User: A binder has to cover greasy side chains on its target while accommodating the charges around them. How does that problem look on this peroxiredoxin from Betaproteobacteria?

Target: MTPARGGLALMVWSCGPGDAERAATPFVVAQAAAALDLEVEMLFTARSVHWLLAAQQGTKLGFGSEQLPVRDYLQACADAGVRILACSQALAARGLGRDALASQCAGLGGTVAFVERTQDPRWRALVF

Starting minibinder: SSIRSRYLDFLAEATREADSVGEFKRLLREKAERNGISKADIKRAMNNPDGEDDDGERERFIEIAEEMLRKFSAQ

Backbone model:
Amino acid sequence: MTPARGGLALMVWSCGPGDAERAATPFVVAQAAAALDLEVEMLFTARSVHWLLAAQQGTKLGFGSEQLPVRDYLQACADAGVRILACSQALAARGLGRDALASQCAGLGGTVAFVERTQDPRWRALVF
Amino acid sequence: SSIRSRYLDFLAEATREADSVGEFKRLLREKAERNGISKADIKRAMNNPDGEDDDGERERFIEIAEEMLRKFSAQ
Repeated sequence: MTPARGGLALMVWSCGPGDAERAATPFVVAQAAAALDLEVEMLFTARSVHWLLAAQQGTKLGFGSEQLPVRDYLQACADAGVRILACSQALAARGLGRDALASQCAGLGGTVAFVERTQDPRWRALVF
Repeated sequence: SSIRSRYLDFLAEATREADSVGEFKRLLREKAERNGISKADIKRAMNNPDGEDDDGERERFIEIAEEMLRKFSAQ
């Protein structure tokens, strides 16, 4: 793999169950980045791992008349090639395993891998 | 001069004009459609193996993404 175009790593941590309106924003940024041929990786950790749970697929995110279910945001990102990762520690803290995750989730990740992205000059990082 | 450059223009415009991430998405779609940039065009750009001066486009996108974060995630 040779990501000559660079990458964008998104950590999503601050938007939990009560923040559905603003929780759409990291997905929209990820889709836009993927449309510009950036390699995109999203790590959901802390409260935000909530949005990767299969049980939450029907919850609407965003504002106003353009609200969509979480599954639509997840699917659009996965279709665009965004790697969607759930923090293993955040799942474990909630007594959950991999089987609780939405099918669009590519796997487990962690803070160490995110930090590695922040130290790679070909990558940029944003925290939501 | 590329599909990516024009799409960056639309991203910047939609970010300035929208009051919410939902409105941003709608405006972006409308701008792309009005200007003849299809979902297929965007997908081809995503699969482009030939990077030109991607550093300039990346930096411009990051500036736009930072504004989106400020504008649509602080609410």

Reply: The target offers a nonpolar helix face, including V28, V29, A32 and L36, beside a strand carrying L126, F128 and positively charged R124. The 75-residue binder lays helices 1 to 3 against the helix face, while helix 4 also reaches the strand. All structures and outcomes here are computed, with no experimental confirmation.

User: The first step edits the binder with F to M at position 24, I to V at position 62 and Q to R at position 75. What happens?

Reply: It ranks far worse than the start. Binder F24 rested on target V28 and I62 on target R124, while Q75 only grazed target R22. The variant has no reliable placement. Trimming two packing side chains may be responsible, but the edits cannot be separated.

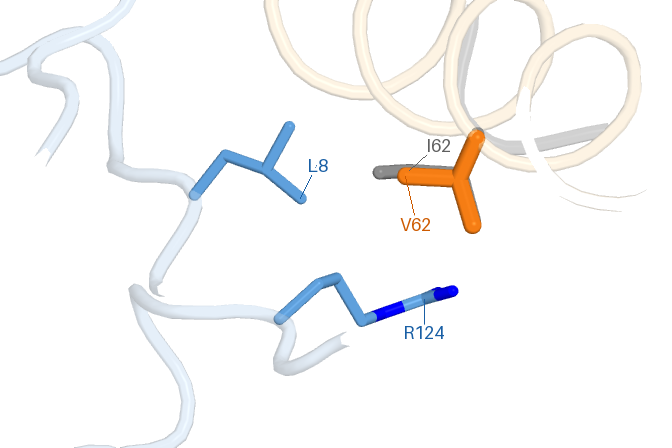
I to V at position 62 near target L8 and R124, with the old side chain gray, the new one orange and target residues blue. These views use one predicted model apiece and draw its polar contacts as dashes; the text counts only contacts that most of the models share.

User: What about G to Y at position 22, M to V at position 46 and M to F at position 68?

Reply: Computed binding drops sharply, and the binder's position becomes uncertain. Binder G22 and M46 barely reached the target, whereas M68 lay against target V29. The new rings may be hard to accommodate.

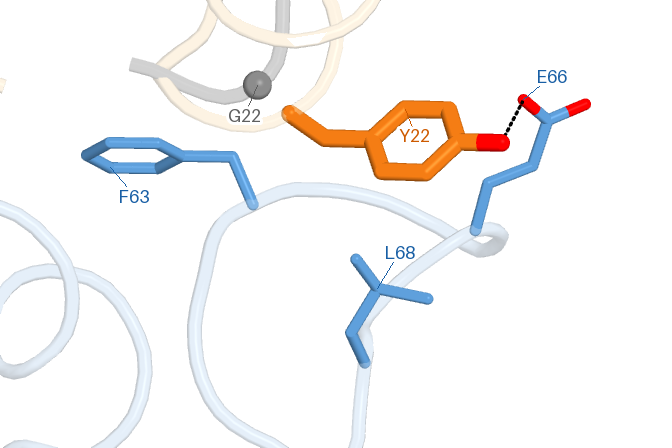
G to Y at position 22, with target F63, E66 and L68.

User: And G to N at position 22, I to Y at position 42 and M to V at position 68?

Reply: This is a poorer predicted binder, with no dependable pose. Binder I42 covered target A35, and M68 covered target V29. Reshaping either side chain could spoil a nonpolar fit.

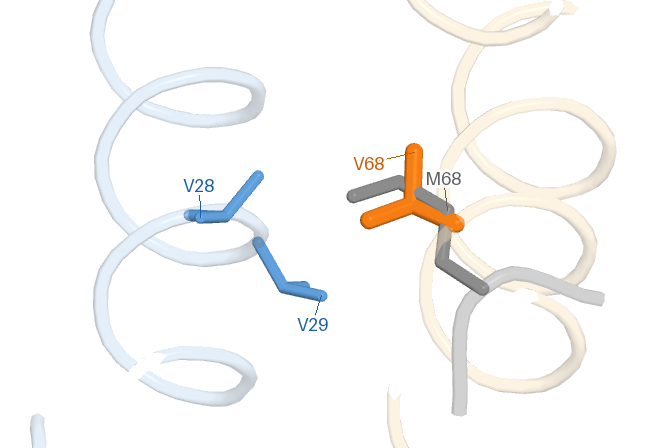
M to V at position 68, with target V28 and V29.

User: How do R to M at position 4 and V to N at position 21 fare?

Reply: The calculation strongly disfavors them and settles on no clear complex. Binder R4 leaned on target L36, and V21 on target V28. Asparagine plausibly suits the latter spot badly, since a valine side chain offers its amide no hydrogen bonds.

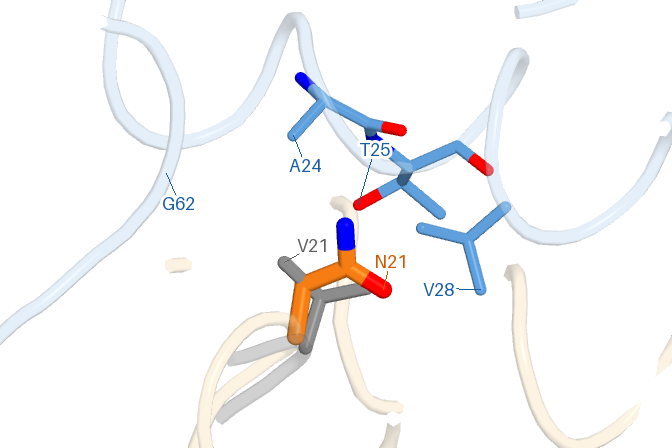
V to N at position 21, overlaid on the earlier pose, with target A24, T25 and V28.

User: What does N to R at position 47 do alone?

Reply: Predicted binding is essentially unchanged. Neither side chain keeps a steady target contact. Binder R58 gains a hydrogen bond to the backbone of target R122, but the start remains the current lead.

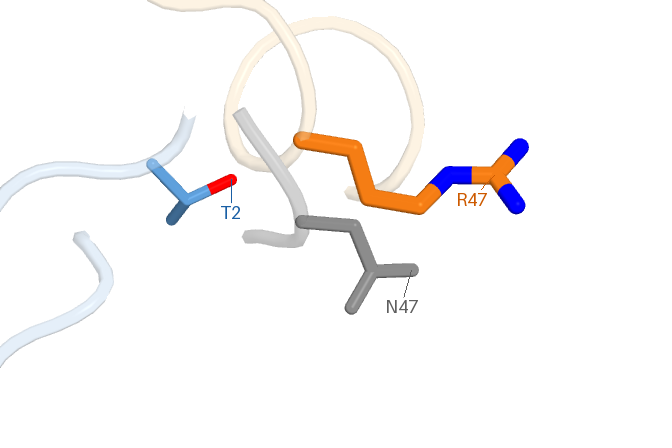
N to R at position 47 near target T2, with the old binder overlaid on the new pose.

User: And E to S at position 59?

Reply: Computed binding goes down. Binder E59 formed a salt bridge with target R124, and the variant cannot be placed with confidence. Short, neutral serine probably gives up that attraction with nothing to compensate.

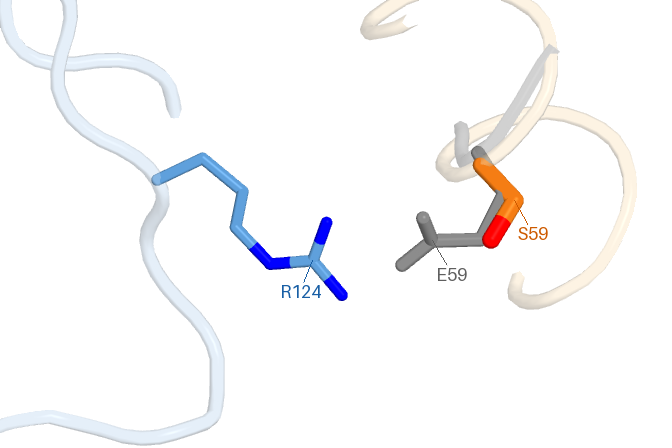
E to S at position 59, overlaid on the earlier pose, with target R124.

User: What comes of S to N at position 73?

Reply: It ranks better and becomes the current lead. Serine only brushed target R22, T25 and F128. Asparagine hydrogen-bonds to R22 and rests against F128, so its longer reach appears to turn near misses into useful contacts.

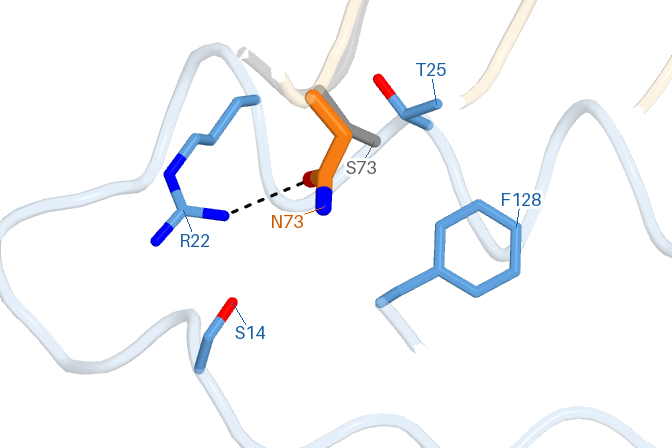
S to N at position 73, with target R22, T25 and F128.

User: Next door, what about F to M at position 72?

Reply: Predicted binding is greatly reduced relative to the current lead, and no trustworthy pose emerges. Binder F72 packed against target T25 and hydrogen-bonded to it through its backbone. Methionine has the same backbone, which suggests that the rigid ring helps seat this end of helix 4.

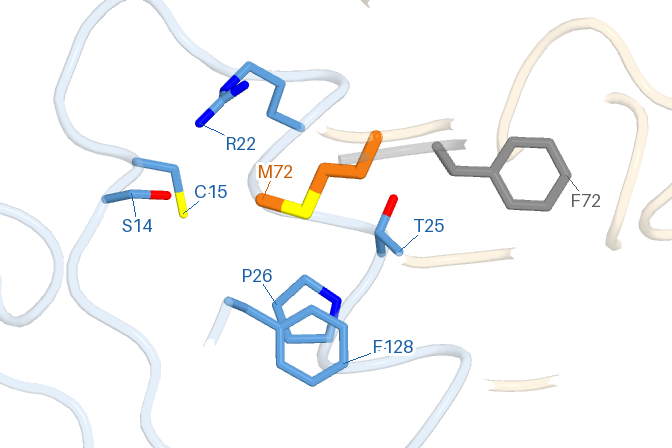
F to M at position 72, with target T25, P26 and F128.

User: Suppose the step is R to F at position 4, L to F at position 11 and V to E at position 21?

Reply: That ranks far worse, leaving the arrangement unresolved. Binder R4 sat near the like charge of target R5, and L11 made only glancing contact, but V21 nestled against target A24, T25 and V28. Burying a charge there is a plausible cost, though the phenylalanines may contribute.

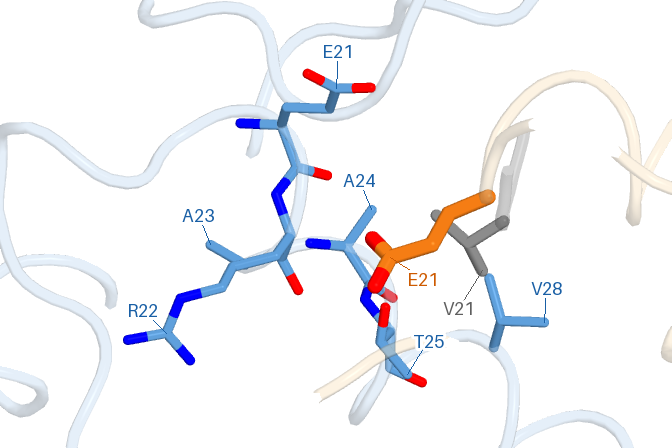
V to E at position 21, overlaid on the earlier pose, with target A24, T25 and V28.

User: How about V to I at position 21 with K to Q at position 25?

Reply: Predicted binding improves, and both edits join the current lead. Binder I21 keeps valine's contacts with target A24, T25 and V28 while offering more nonpolar surface. Binder Q25 touches target V28 as lysine did and adds a hydrogen bond to target Y73. Elsewhere, binder R4 regains contact with target L36. Either edit could account for the gain.

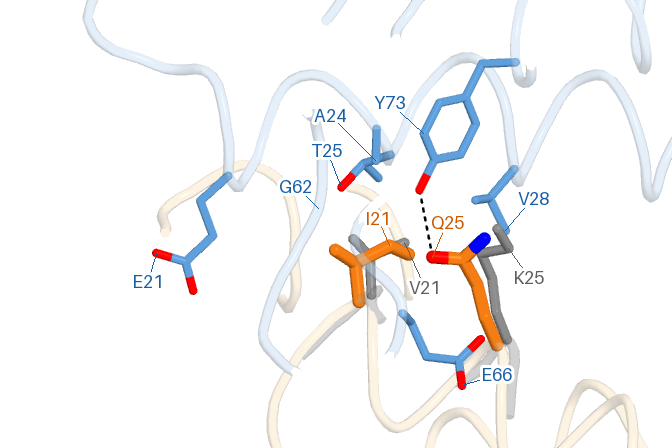
V to I at position 21 and K to Q at position 25, with target A24, T25, V28 and Y73.

User: What follows from E to D at position 59, I to F at position 62 and A to G at position 74?

Reply: Computed binding goes up, so all three are carried forward. Binder F62 keeps isoleucine's contact with target R124 and extends to target G7 and L8. Binder D59 loses the salt bridge to R124, and G74 loses a faint touch on target R22. Binder N73 shifts its hydrogen bonding to target T25 and the R22 backbone, while some nearby packing is lost. The ring's broader coverage may outweigh these losses, although it is not tested alone.

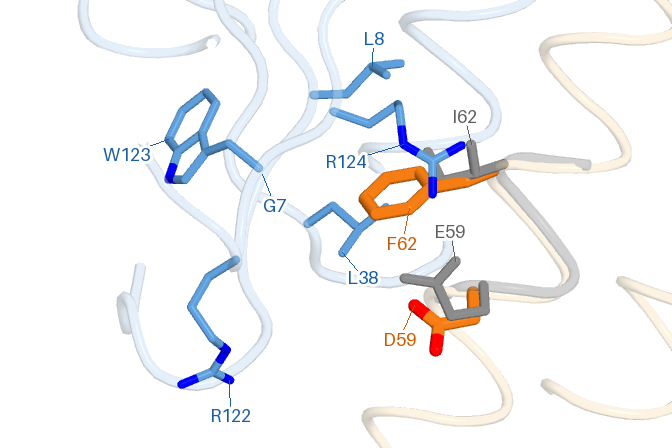
I to F at position 62 and E to D at position 59, with target G7, L8 and R124.

User: And R to W at position 4 with I to E at position 42?

Reply: The pair ranks worse. Binder W4 retains the contact with target L36 and lies against target R5, but E42 loses isoleucine's hold on target A35. A carboxylate is a poor partner for alanine's methyl group, which may explain the decline.

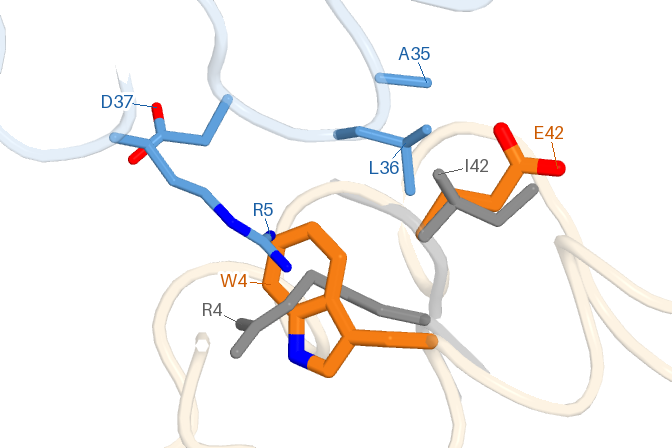
R to W at position 4 and I to E at position 42, with target R5, A35 and L36.

User: What about I to F at position 21, I to K at position 42 and N to W at position 73?

Reply: The result is a far poorer predicted binder with no convincing placement. Binder I21 fitted against target T25 and V28, I42 met target A35, and N73 hydrogen-bonded to target R22 and T25. Added bulk, a new charge and the missing amide could each hurt.

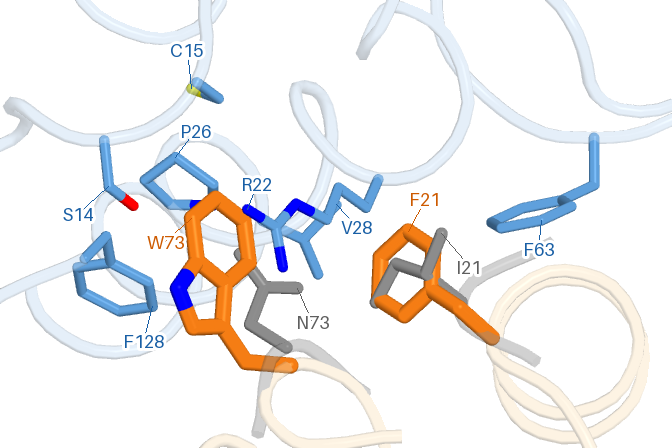
N to W at position 73 and I to F at position 21, with target R22, V28, F63 and F128.

User: How do I to P at position 21 and F to N at position 61 compare with the current lead?

Reply: They are heavily disfavored, and the pose is uncertain. Binder F61 spanned target A32, A33, L36 and L38, a greasy patch that small, polar asparagine is unlikely to cover. Proline may also disturb helix 2 where I21 met target T25 and V28.

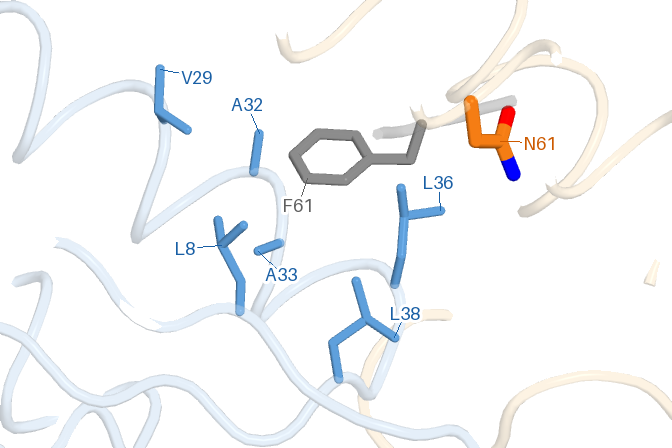
F to N at position 61, overlaid on the earlier pose, with target A32, A33, L36 and L38.

User: And I to T at position 42 with E to D at position 66?

Reply: Predicted binding is reduced. Binder T42 scarcely reaches target A35, which isoleucine covered, while D66 preserves glutamate's salt bridge with target R124. Among other shifts, binder D54 loses its bridge to target R5. That loss or the thinner packing could be responsible.

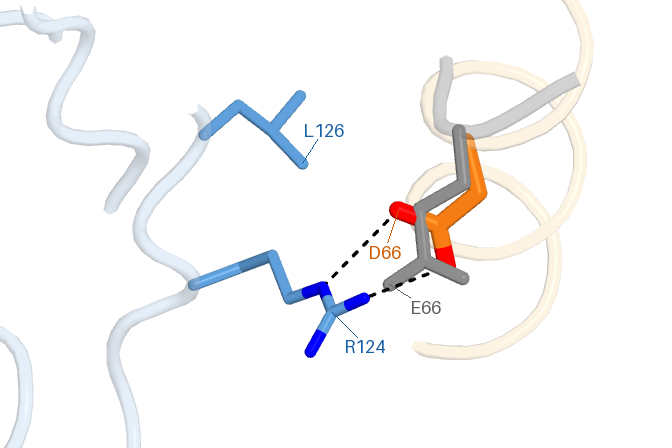
E to D at position 66, with target R124 and L126.

User: What happens with L to W at position 11 and A to V at position 65?

Reply: Computed binding falls steeply, with no well-defined complex. Binder L11 touched target A32, and A65 lay just within reach of target V29 and L126. Both replacements are larger, so crowding is a reasonable guess.

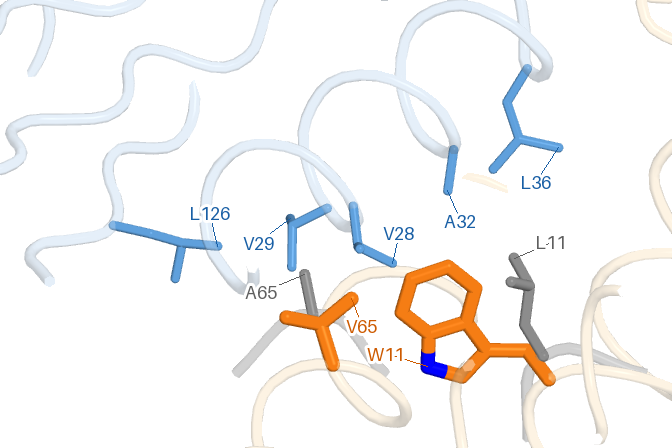
L to W at position 11 and A to V at position 65, with target V29, A32 and L126.

User: What about M to A at position 46, N to R at position 47 and L to Q at position 69?

Reply: The calculation favors this step, making it the current lead. Binder L69 lay across target L126, V127 and F128, whereas Q69 keeps the F128 contact and hydrogen-bonds to the V127 backbone. Exposed strand backbone is a natural partner for an amide. Binder A46 touches target L36 as well as methionine's partner, D37. Binder R47 only skims D37, and that edit made no real difference alone. Positions 46 and 69 are thus likelier sources of the gain, which comes despite binder Q25 losing its hydrogen bond to target Y73.

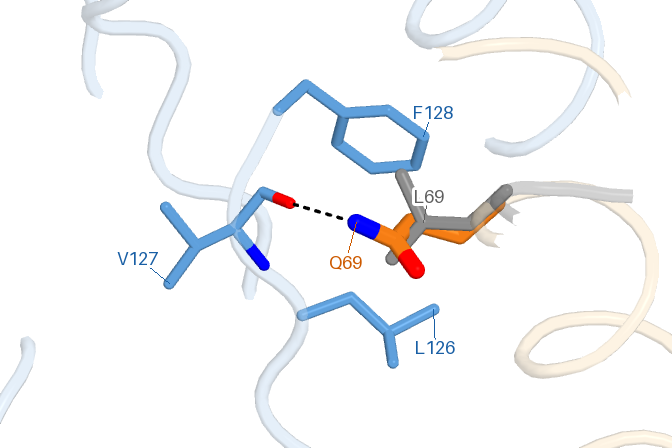
L to Q at position 69, with target L126, V127 and F128.

User: And Y to R at position 7 with E to N at position 66?

Reply: This ranks worse. Binder R7 gives up tyrosine's packing against target A35 and L36. Binder N66 loses the salt bridge to target R124 and most of the contact with target L126. Binder D59 picks up a bridge to R124, apparently too little to compensate.

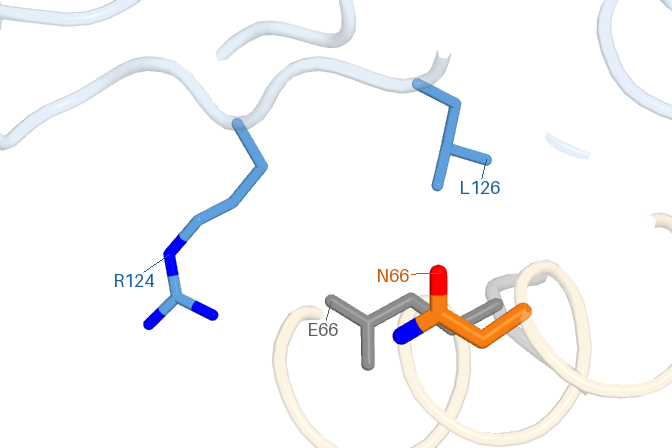
E to N at position 66, with target R124 and L126.

User: What does M to F at position 68 do by itself?

Reply: It makes a much poorer predicted binder. Methionine touched target V29, and the ring also reaches target T25 and V28. However, binder I21 and Q25 both lose contact with V28, suggesting that the ring wins its contacts by displacing its neighbors.

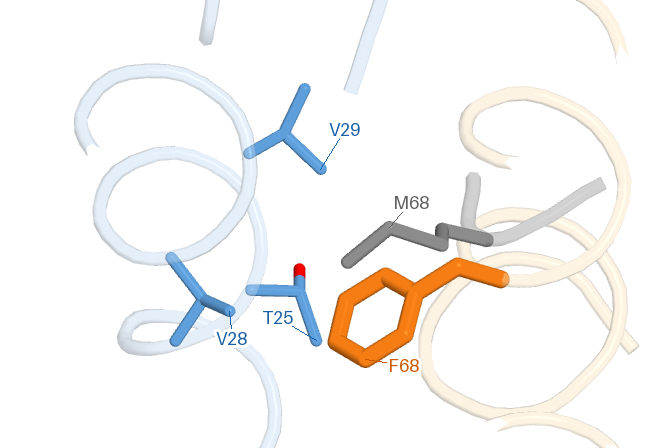
M to F at position 68, with target T25, V28 and V29.

User: Which design ranks best overall?

Reply: It is the lead from the step that introduces A46, R47 and Q69, which also carries I21, Q25, D59, F62, N73 and G74. It ranks far better than the start, and its interface is predicted with confidence.

Final sequence: SSIRSRYLDFLAEATREADSIGEFQRLLREKAERNGISKADIKRAARNPDGEDDDGERDRFFEIAEEMQRKFNGQ

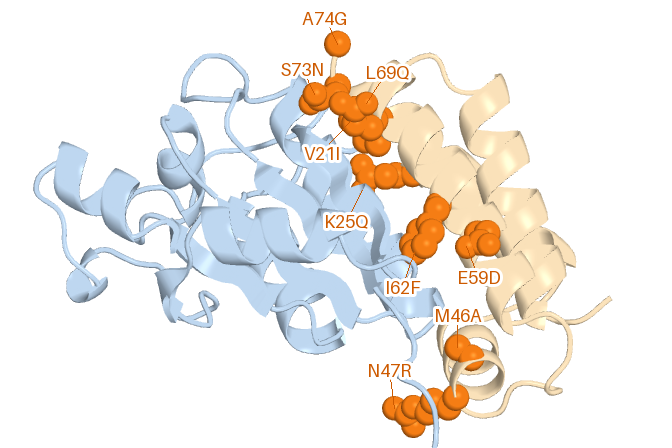
The final complex, with the target pale blue, the binder pale orange and side chains that differ from the start as orange spheres.

User: So what does this target want from a binder?

Reply: The predictions favor closely fitted nonpolar packing along the target helix: binder I21 and F24 on target V28, flexible M68 on target V29, Y7 and I42 on target A35, and rings at 61 and 72 against target L36 and T25, respectively. Toward the strand, they favor a ring at binder position 62, glutamate at 66 beside target R124, and amides at 69 and 73 to hydrogen-bond with the target's V127 backbone and R22.

Single edits give the clearest guidance: use asparagine at 73, keep phenylalanine at 72 and avoid it at 68, and do not remove an acid near target R124 without compensation. More tentatively, the combined edits disfavor polar side chains at 21, 42 and 61, and extra bulk at 11 and 65.